Student: The target is an HTH marR-type domain-containing protein from Candidatus Methanomassiliicoccus intestinalis.

Target sequence: MPDEEMVPEWKMFLPSYVHTVSKYITQKSAETLKQYNLKACYLPYLVTLFQKGNATMKELTEQTGTDKSNTTRMISELRERGIVADDRKNKNSKKYNVHLTEQGRELVIKSKNEFESSIDVLFSDLSAEELSTLIKIMKKTQDSIKGK

Starting minibinder: MSAEIIIFLAVLVMIYAVLFEDDDDGMYLLFFLVPIAGGGSKEAYEEYKEMRKNYKEMKKFFKENPELKKELKELFEQ

The two are predicted to dock like this:
């Protein structure tokens, strides 16, 4: 009865693992956002500004995959909170760059570090060798799919 | 943290968020890390955009198929 021995334990395990790990990550995400009083919808804009340094409203809309109305509202909220600023030389300028303030950069860095620290707990009981092996396995399965 | 780990976690969280969350909060946080883990490269930003597109399509699919969504949720909660 070789087929009975071929029912892999991982197929029975995988749904439970996905649920458990994802629930943990989602809870930690919510805690980090709440701790820093951040709306999740700010994050595409914060990431873009963190990586680019400066961006126009058009660039923000394109890079975040949102629309102009959403970009205007989110940047307005972030400006009011002192997290972003613009380089407008006068009130009537229509083209200007938006950037993170020093306060905004600190907030992004703290939020990133807090979330990453929470995720590190997930892997904290793995040795360096076990973690390296896990990454190799993930990459091998990923590459197998890409070859199909 | 390794980019492969971040992408793996993003996929897991995407599955969870589609099935169990009514808003996008979990995915927005991981969108925060994916391009950073890729060092801000063009490839990392393209990966981020594709993940966001797939997430939206999956959310729409399960919104239109609530009985299947319920069955999958029960499977994952066992």

Tutor: All structures and binding effects here are computed estimates, untested by experiment.

Student: Is the interaction with the target likely to be reinforced by I36F+M51L?

Tutor: No, it is likely left as is. In the binder's second helix, I36 touches target K112, and the larger phenylalanine also reaches target F50, while binder P35 loses target V47. Position 51 makes no steady contact either way. The starting design remains the reference, our best so far.

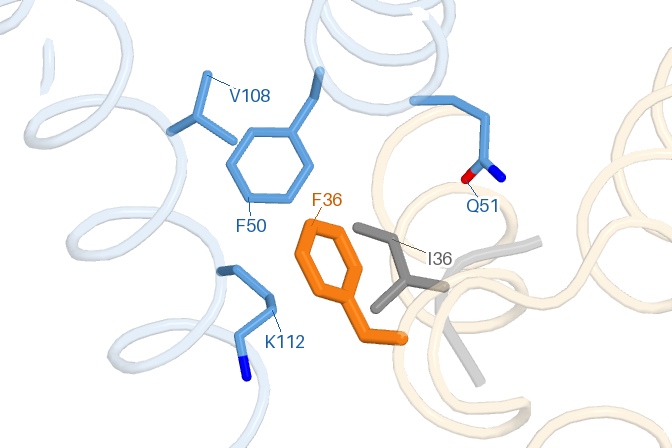
I36F beside target F50, Q51, V108 and K112, with the old side chain gray, the new one orange and target residues blue. Dashes in these pictures mark polar contacts in a single prediction; a bond that most other predictions lack is treated as absent in the text.

Student: Does F32W+G40Q leave binding intact?

Tutor: Yes, essentially untouched in the prediction, so the reference stands. Binder F32, also in the second helix, lies against target L43, V47, V108 and K112. Tryptophan keeps L43 but trades the others for target T32, L33, S111 and F115, apparently an even exchange. Loop position 40 only grazes target Q51 with either residue.

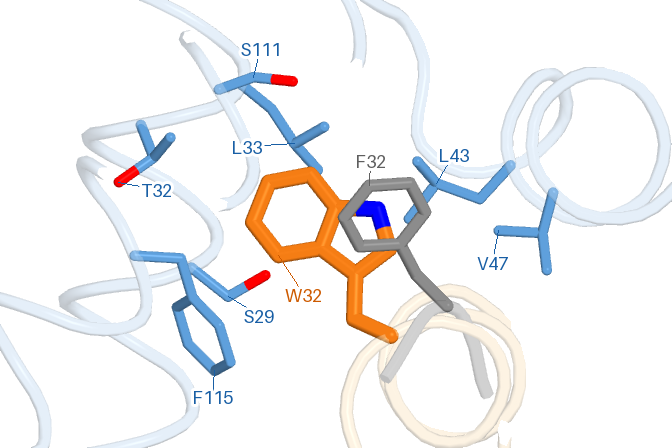
F32W among target T32, L33, L43, V47, S111 and F115.

Student: I'm tempted to drop E4D+E77T from the panel. Would that mean missing a better binder?

Tutor: No, it is predicted to bind about the same, and we keep the reference. The shorter aspartate preserves the first helix's salt bridge to target K139, so either acid seems to serve. In the fourth helix, threonine 77 sits more firmly against target H19, without evident benefit.

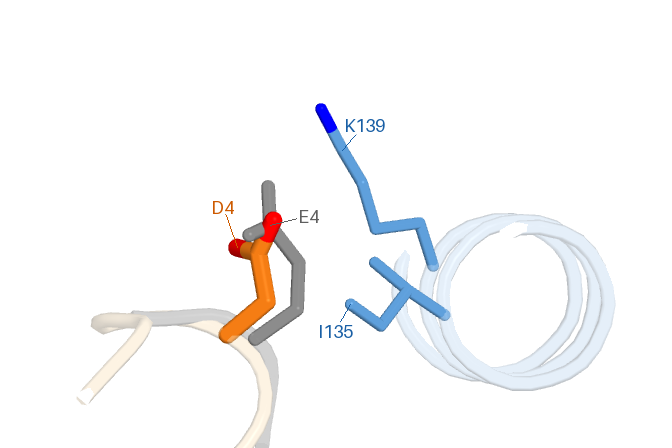
E4D near target I135 and K139.

Student: Is V13A+L33F harmful or helpful?

Tutor: Neither, by the prediction, so neither replacement is kept. Alanine in the first helix still touches target I25, as valine does. Binder L33 rests on target F115, whereas phenylalanine there finds no steady partner. New contacts from binder Y45 to target V47 and T48 may offset that loss.

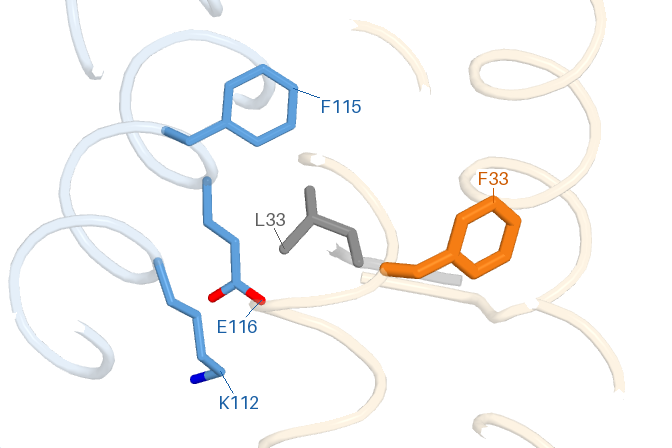
L33F near target K112, F115 and E116.

Student: Is Y28D+P35Y+E47A+L72M likely to reinforce the interaction?

Tutor: Yes, likely reinforced, and this design becomes the reference. Binder Y28 lies on target A40, C41 and P44, while aspartate meets L43 and P44. Binder P35 touches target V47, while tyrosine reaches target Q51 and hydrogen-bonds to it. Removing a proline may also steady the second helix. Positions 47 and 72 make no steady target contact, but with everything changing together, no single replacement earns the credit.

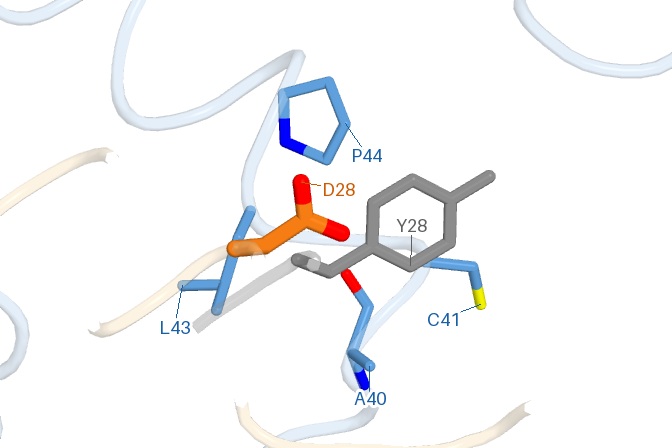
Y28D beside target A40, C41, L43 and P44.

Student: Does L12M leave binding intact?

Tutor: Yes, and it is predicted to improve it. In the first helix, leucine touches target Y17 and V18. Methionine keeps both and adds V21, although a backbone hydrogen bond to target S22 goes. Its longer, flexible side chain probably fits this hydrophobic patch more fully. M12 joins the reference.

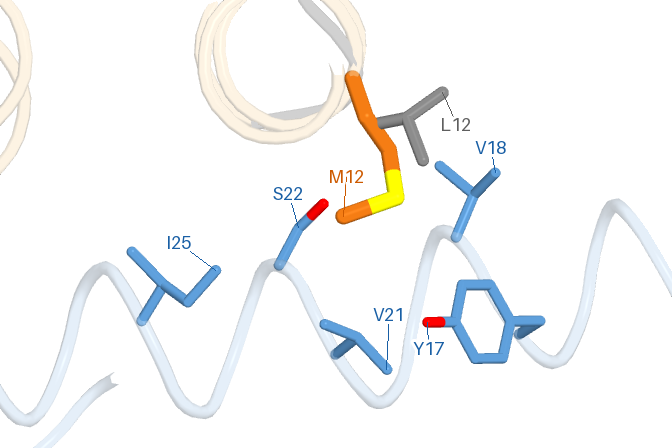
L12M among target Y17, V18, V21, S22 and I25.

Student: Would dropping F32Q+A44M mean missing a better binder?

Tutor: No, drop it; predicted binding declines sharply. Binder F32 leaves target V47, V108 and K112 on becoming glutamine, which meets target S29, L43 and F115 as the whole binder shifts. A polar amide may be costly in such greasy surroundings. Position 44 in the third helix has no steady target contact, though methionine there could also contribute.

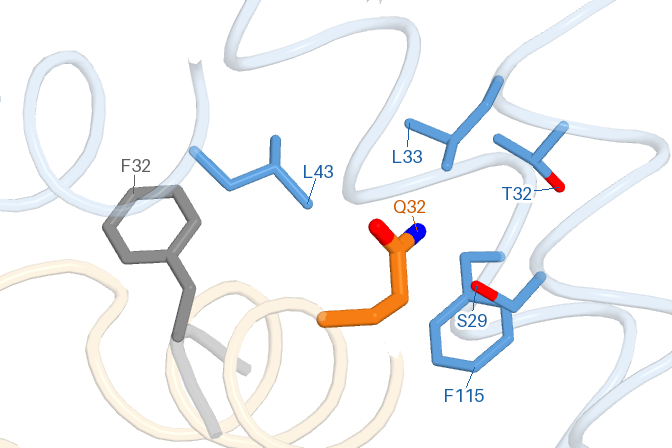
F32Q near target S29, L43 and F115, with the old binder laid onto the new pose.

Student: Is Y16D harmful or helpful?

Tutor: Harmful, according to the model, so Y16 stays. This first-helix tyrosine spans target H19, S22, K23 and T26. Aspartate gains a hydrogen bond to H19 and still touches S22, but no longer reaches K23 or T26. The ring's broad coverage seems worth more than that bond.

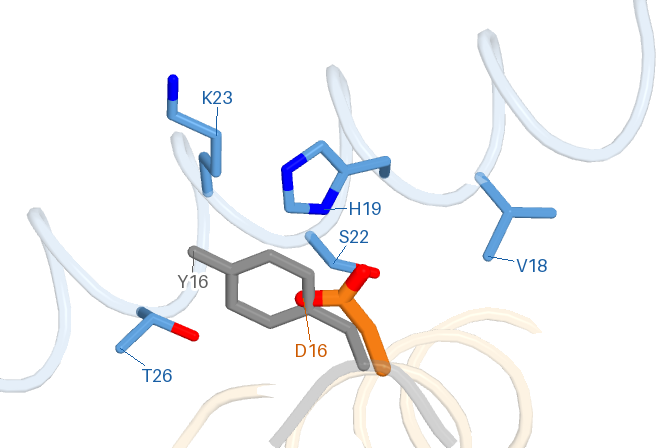
Y16D beside target H19, S22, K23 and T26.

Student: Is the interaction likely to be reinforced by E21I+D25R?

Tutor: No, likely undermined, and badly. Both sit in the loop after the first helix. Position 21 only brushes target T26 with either residue, but D25 rests against target A40, and arginine loses that contact. Binder Y16 also slips off target T26. Replacing two acids makes the loop more positive, which may suit this lysine-rich target poorly.

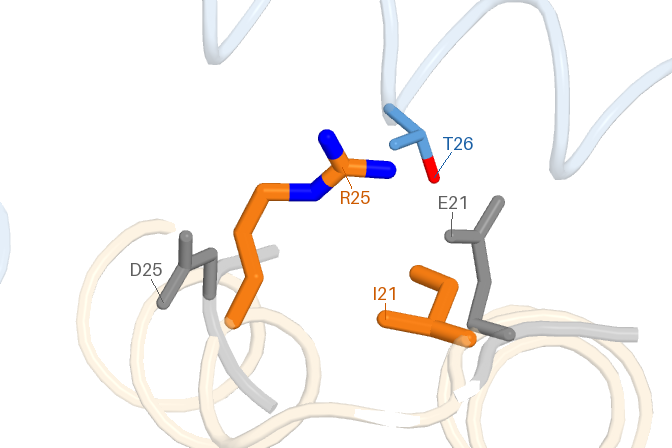
D25R and E21I with target T26, the old binder laid onto the new pose.

Student: Does E21Y+L33V leave binding intact?

Tutor: Yes, predicted binding is essentially untouched, and the reference holds. Tyrosine 21 hydrogen-bonds to target T26, though binder Y16 loses that same residue. Binder L33 touches target K112, F115 and E116, and the smaller valine keeps only F115. Since E21 can go here, suspicion in the previous design leans toward D25R, without proving it.

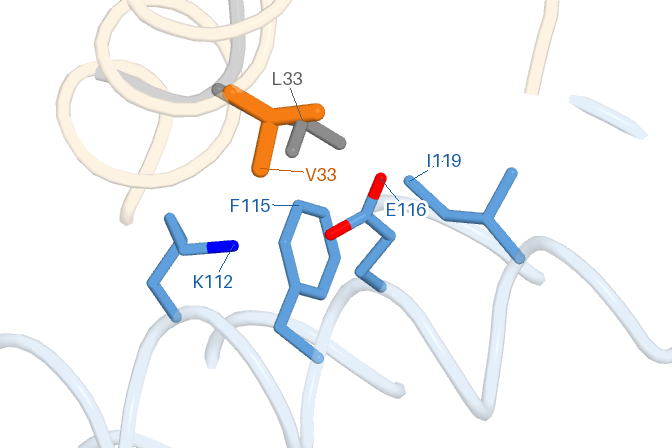
L33V near target K112, F115, E116 and I119.

Student: I'm tempted to drop F32A+I36F. Would I miss a better binder?

Tutor: Yes, keep it; it is predicted to bind better and becomes the reference. Alanine 32 gives up target V108 and K112 and scarcely touches V47. One helical turn along, phenylalanine 36 settles against target F50, V108 and K112, where isoleucine has little grip. I36F brings no gain in the earlier design that retains F32, so perhaps removing one ring makes room for the other, though the backgrounds also differ.

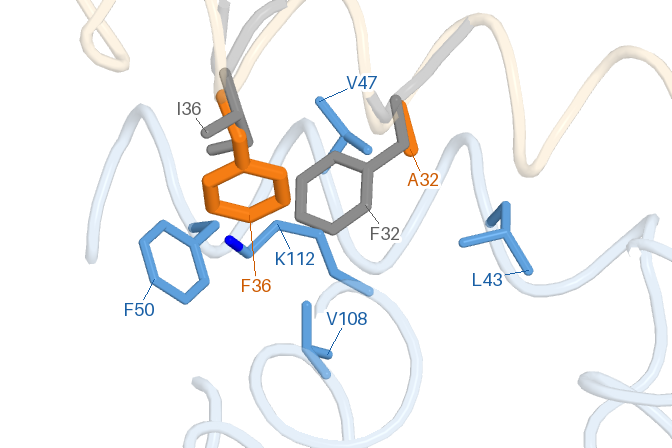
I36F and F32A among target L43, V47, F50, V108 and K112.

Student: Is Y35L+K42M+Y48R+L75I harmful or helpful?

Tutor: Very harmful, the model suggests. Leucine 35 keeps target V47 but lacks the hydroxyl that bonds to target Q51. In the third helix, arginine 48 gives up tyrosine's contact with target V47, and methionine 42 loses a faint touch on Q51. Isoleucine 75 gains a firmer contact with target P15. Losing the tyrosines is a plausible cause, but neither loss is isolated.

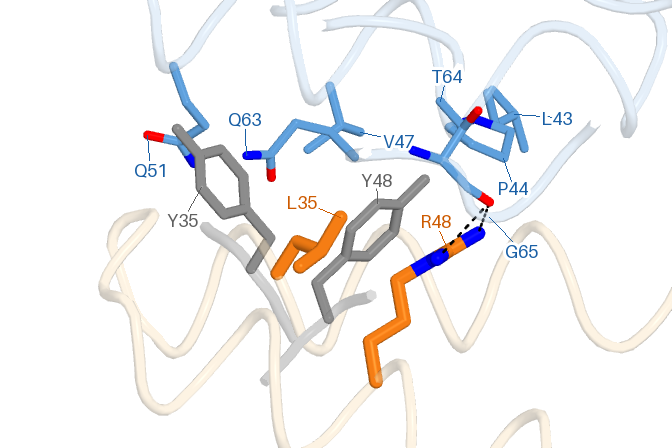
Y35L and Y48R near target P44, V47, Q51, Q63 and T64.

Student: Is L30V+Y45R likely to reinforce the interaction?

Tutor: No, it is likely undermined severely. Second-helix L30 rests on target F115, which the shorter valine hardly reaches. Third-helix Y45 covers target V47, T48 and Q51 and hydrogen-bonds to T48. Arginine abandons these for a bond to target Q63, and binder Y35 loses its bond to Q51. Either replacement could be responsible.

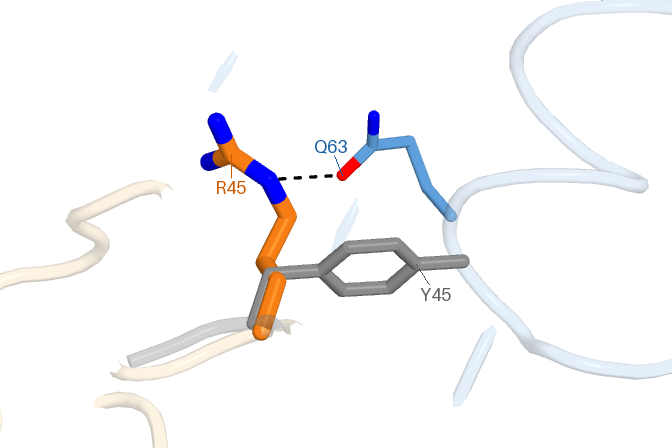
Y45R with target Q63, the old binder laid onto the new pose.

Student: Does I5V+L29K+F36I+S41N leave binding intact?

Tutor: No, it greatly impairs predicted binding. Binder L29 nestles among target S29, T32, L33, L43 and F115, while lysine keeps only S29, probably because a charge suits that mostly hydrophobic pocket poorly. Isoleucine 36 loses target F50 and V108, with no ring at 32 to compensate. Valine 5 retains target F123 and I135 and adds M138, and asparagine 41 loses a slight contact with target Q51. I suspect positions 29 and 36 most.

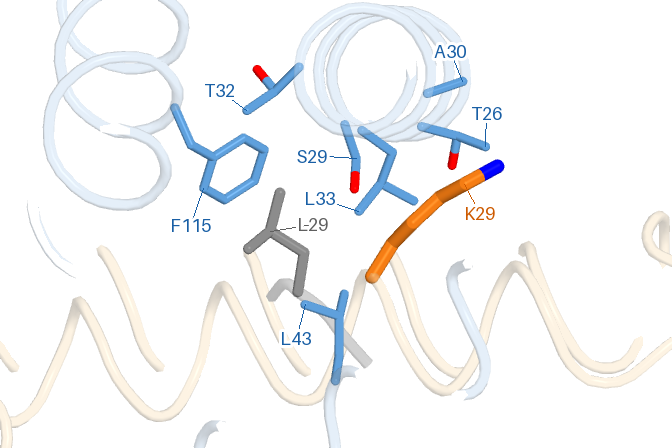
L29K among target S29, T32, L33, L43 and F115.

Student: If I drop F20M+F36L+G40D+K49R, do I miss a better binder?

Tutor: No, drop it; predicted binding falls steeply. Methionine 20, in the first helix, loses phenylalanine's contact with target H19. Leucine 36 keeps target F50 and K112 but misses V108. Aspartate 40 puts a charge against target F50, while arginine 49 keeps lysine's hydrogen bond to target Q63 and adds one to its backbone. That addition apparently cannot make up for the other changes.

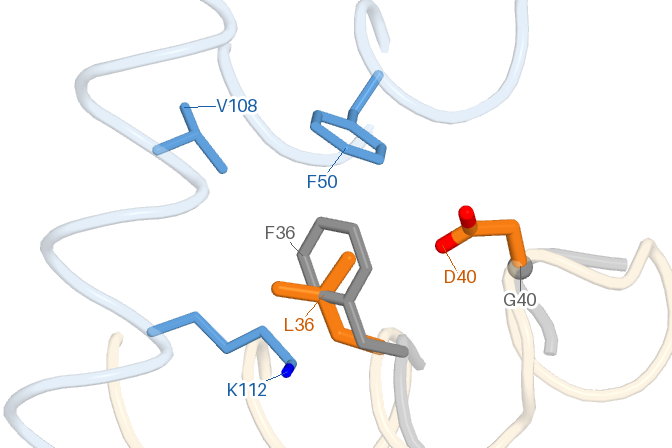
F36L and G40D near target F50, V108 and K112.

Student: Is A3K+Y45R harmful or helpful?

Tutor: Strongly harmful, as modelled. Position 3 has no steady target contact either way. Arginine 45 hydrogen-bonds to target Q51 and Q63, but loses V47 and T48 and approaches the like charge of target K52. Binder Y35 again loses its bond to Q51. Both designs carrying Y45R fare badly, which implicates it, although it never appears alone.

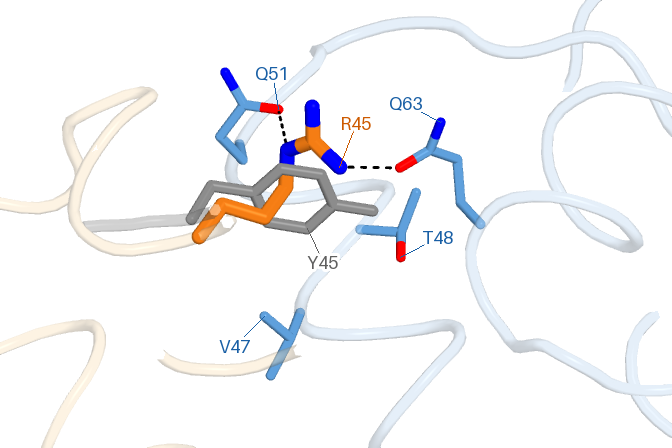
Y45R beside target V47, T48, Q51 and Q63.

Student: Which design comes out best overall?

Tutor: The one carrying L12M+Y28D+F32A+P35Y+I36F+E47A+L72M. It is predicted to bind far better than the start, with a confidently modelled interface.

Final sequence: MSAEIIIFLAVMVMIYAVLFEDDDDGMDLLFALVYFAGGGSKEAYEAYKEMRKNYKEMKKFFKENPELKKEMKELFEQ

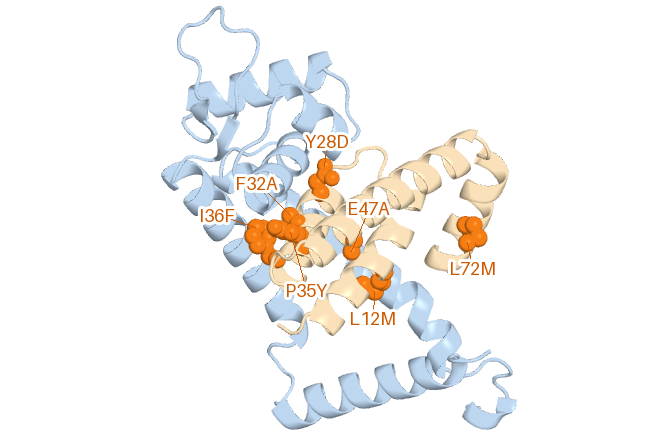
The final complex, with the target pale blue, the binder pale orange and side chains that differ from the start as orange spheres.

Student: What does this target want from a binder?

Tutor: The predictions favor hydrophobic packing edged with aromatic residues. In the binder's first helix, that means methionine at 12 against target Y17, V18 and V21, and tyrosine at 16 across target H19 to T26. These two have the most direct evidence. Binder I5 and L9 extend the surface over target F123.

In the second helix, the predictions favor leucines at 29 and 30 by target F115, and phenylalanine at 36, paired with alanine at 32, against target F50, V108 and K112. Tyrosines at binder 35 and 45 combine packing with hydrogen bonds to target Q51 and T48, respectively. Binder position 33 seems to tolerate different hydrophobic residues.

They disfavor aspartate at binder 16 and, less certainly because other replacements come along, lysine at 29, glutamine at 32, arginine at 25 or 45, and smaller residues at 36 once F32 is gone. Above all, avoid trading a well-seated aromatic ring for a charged side chain just to gain a hydrogen bond.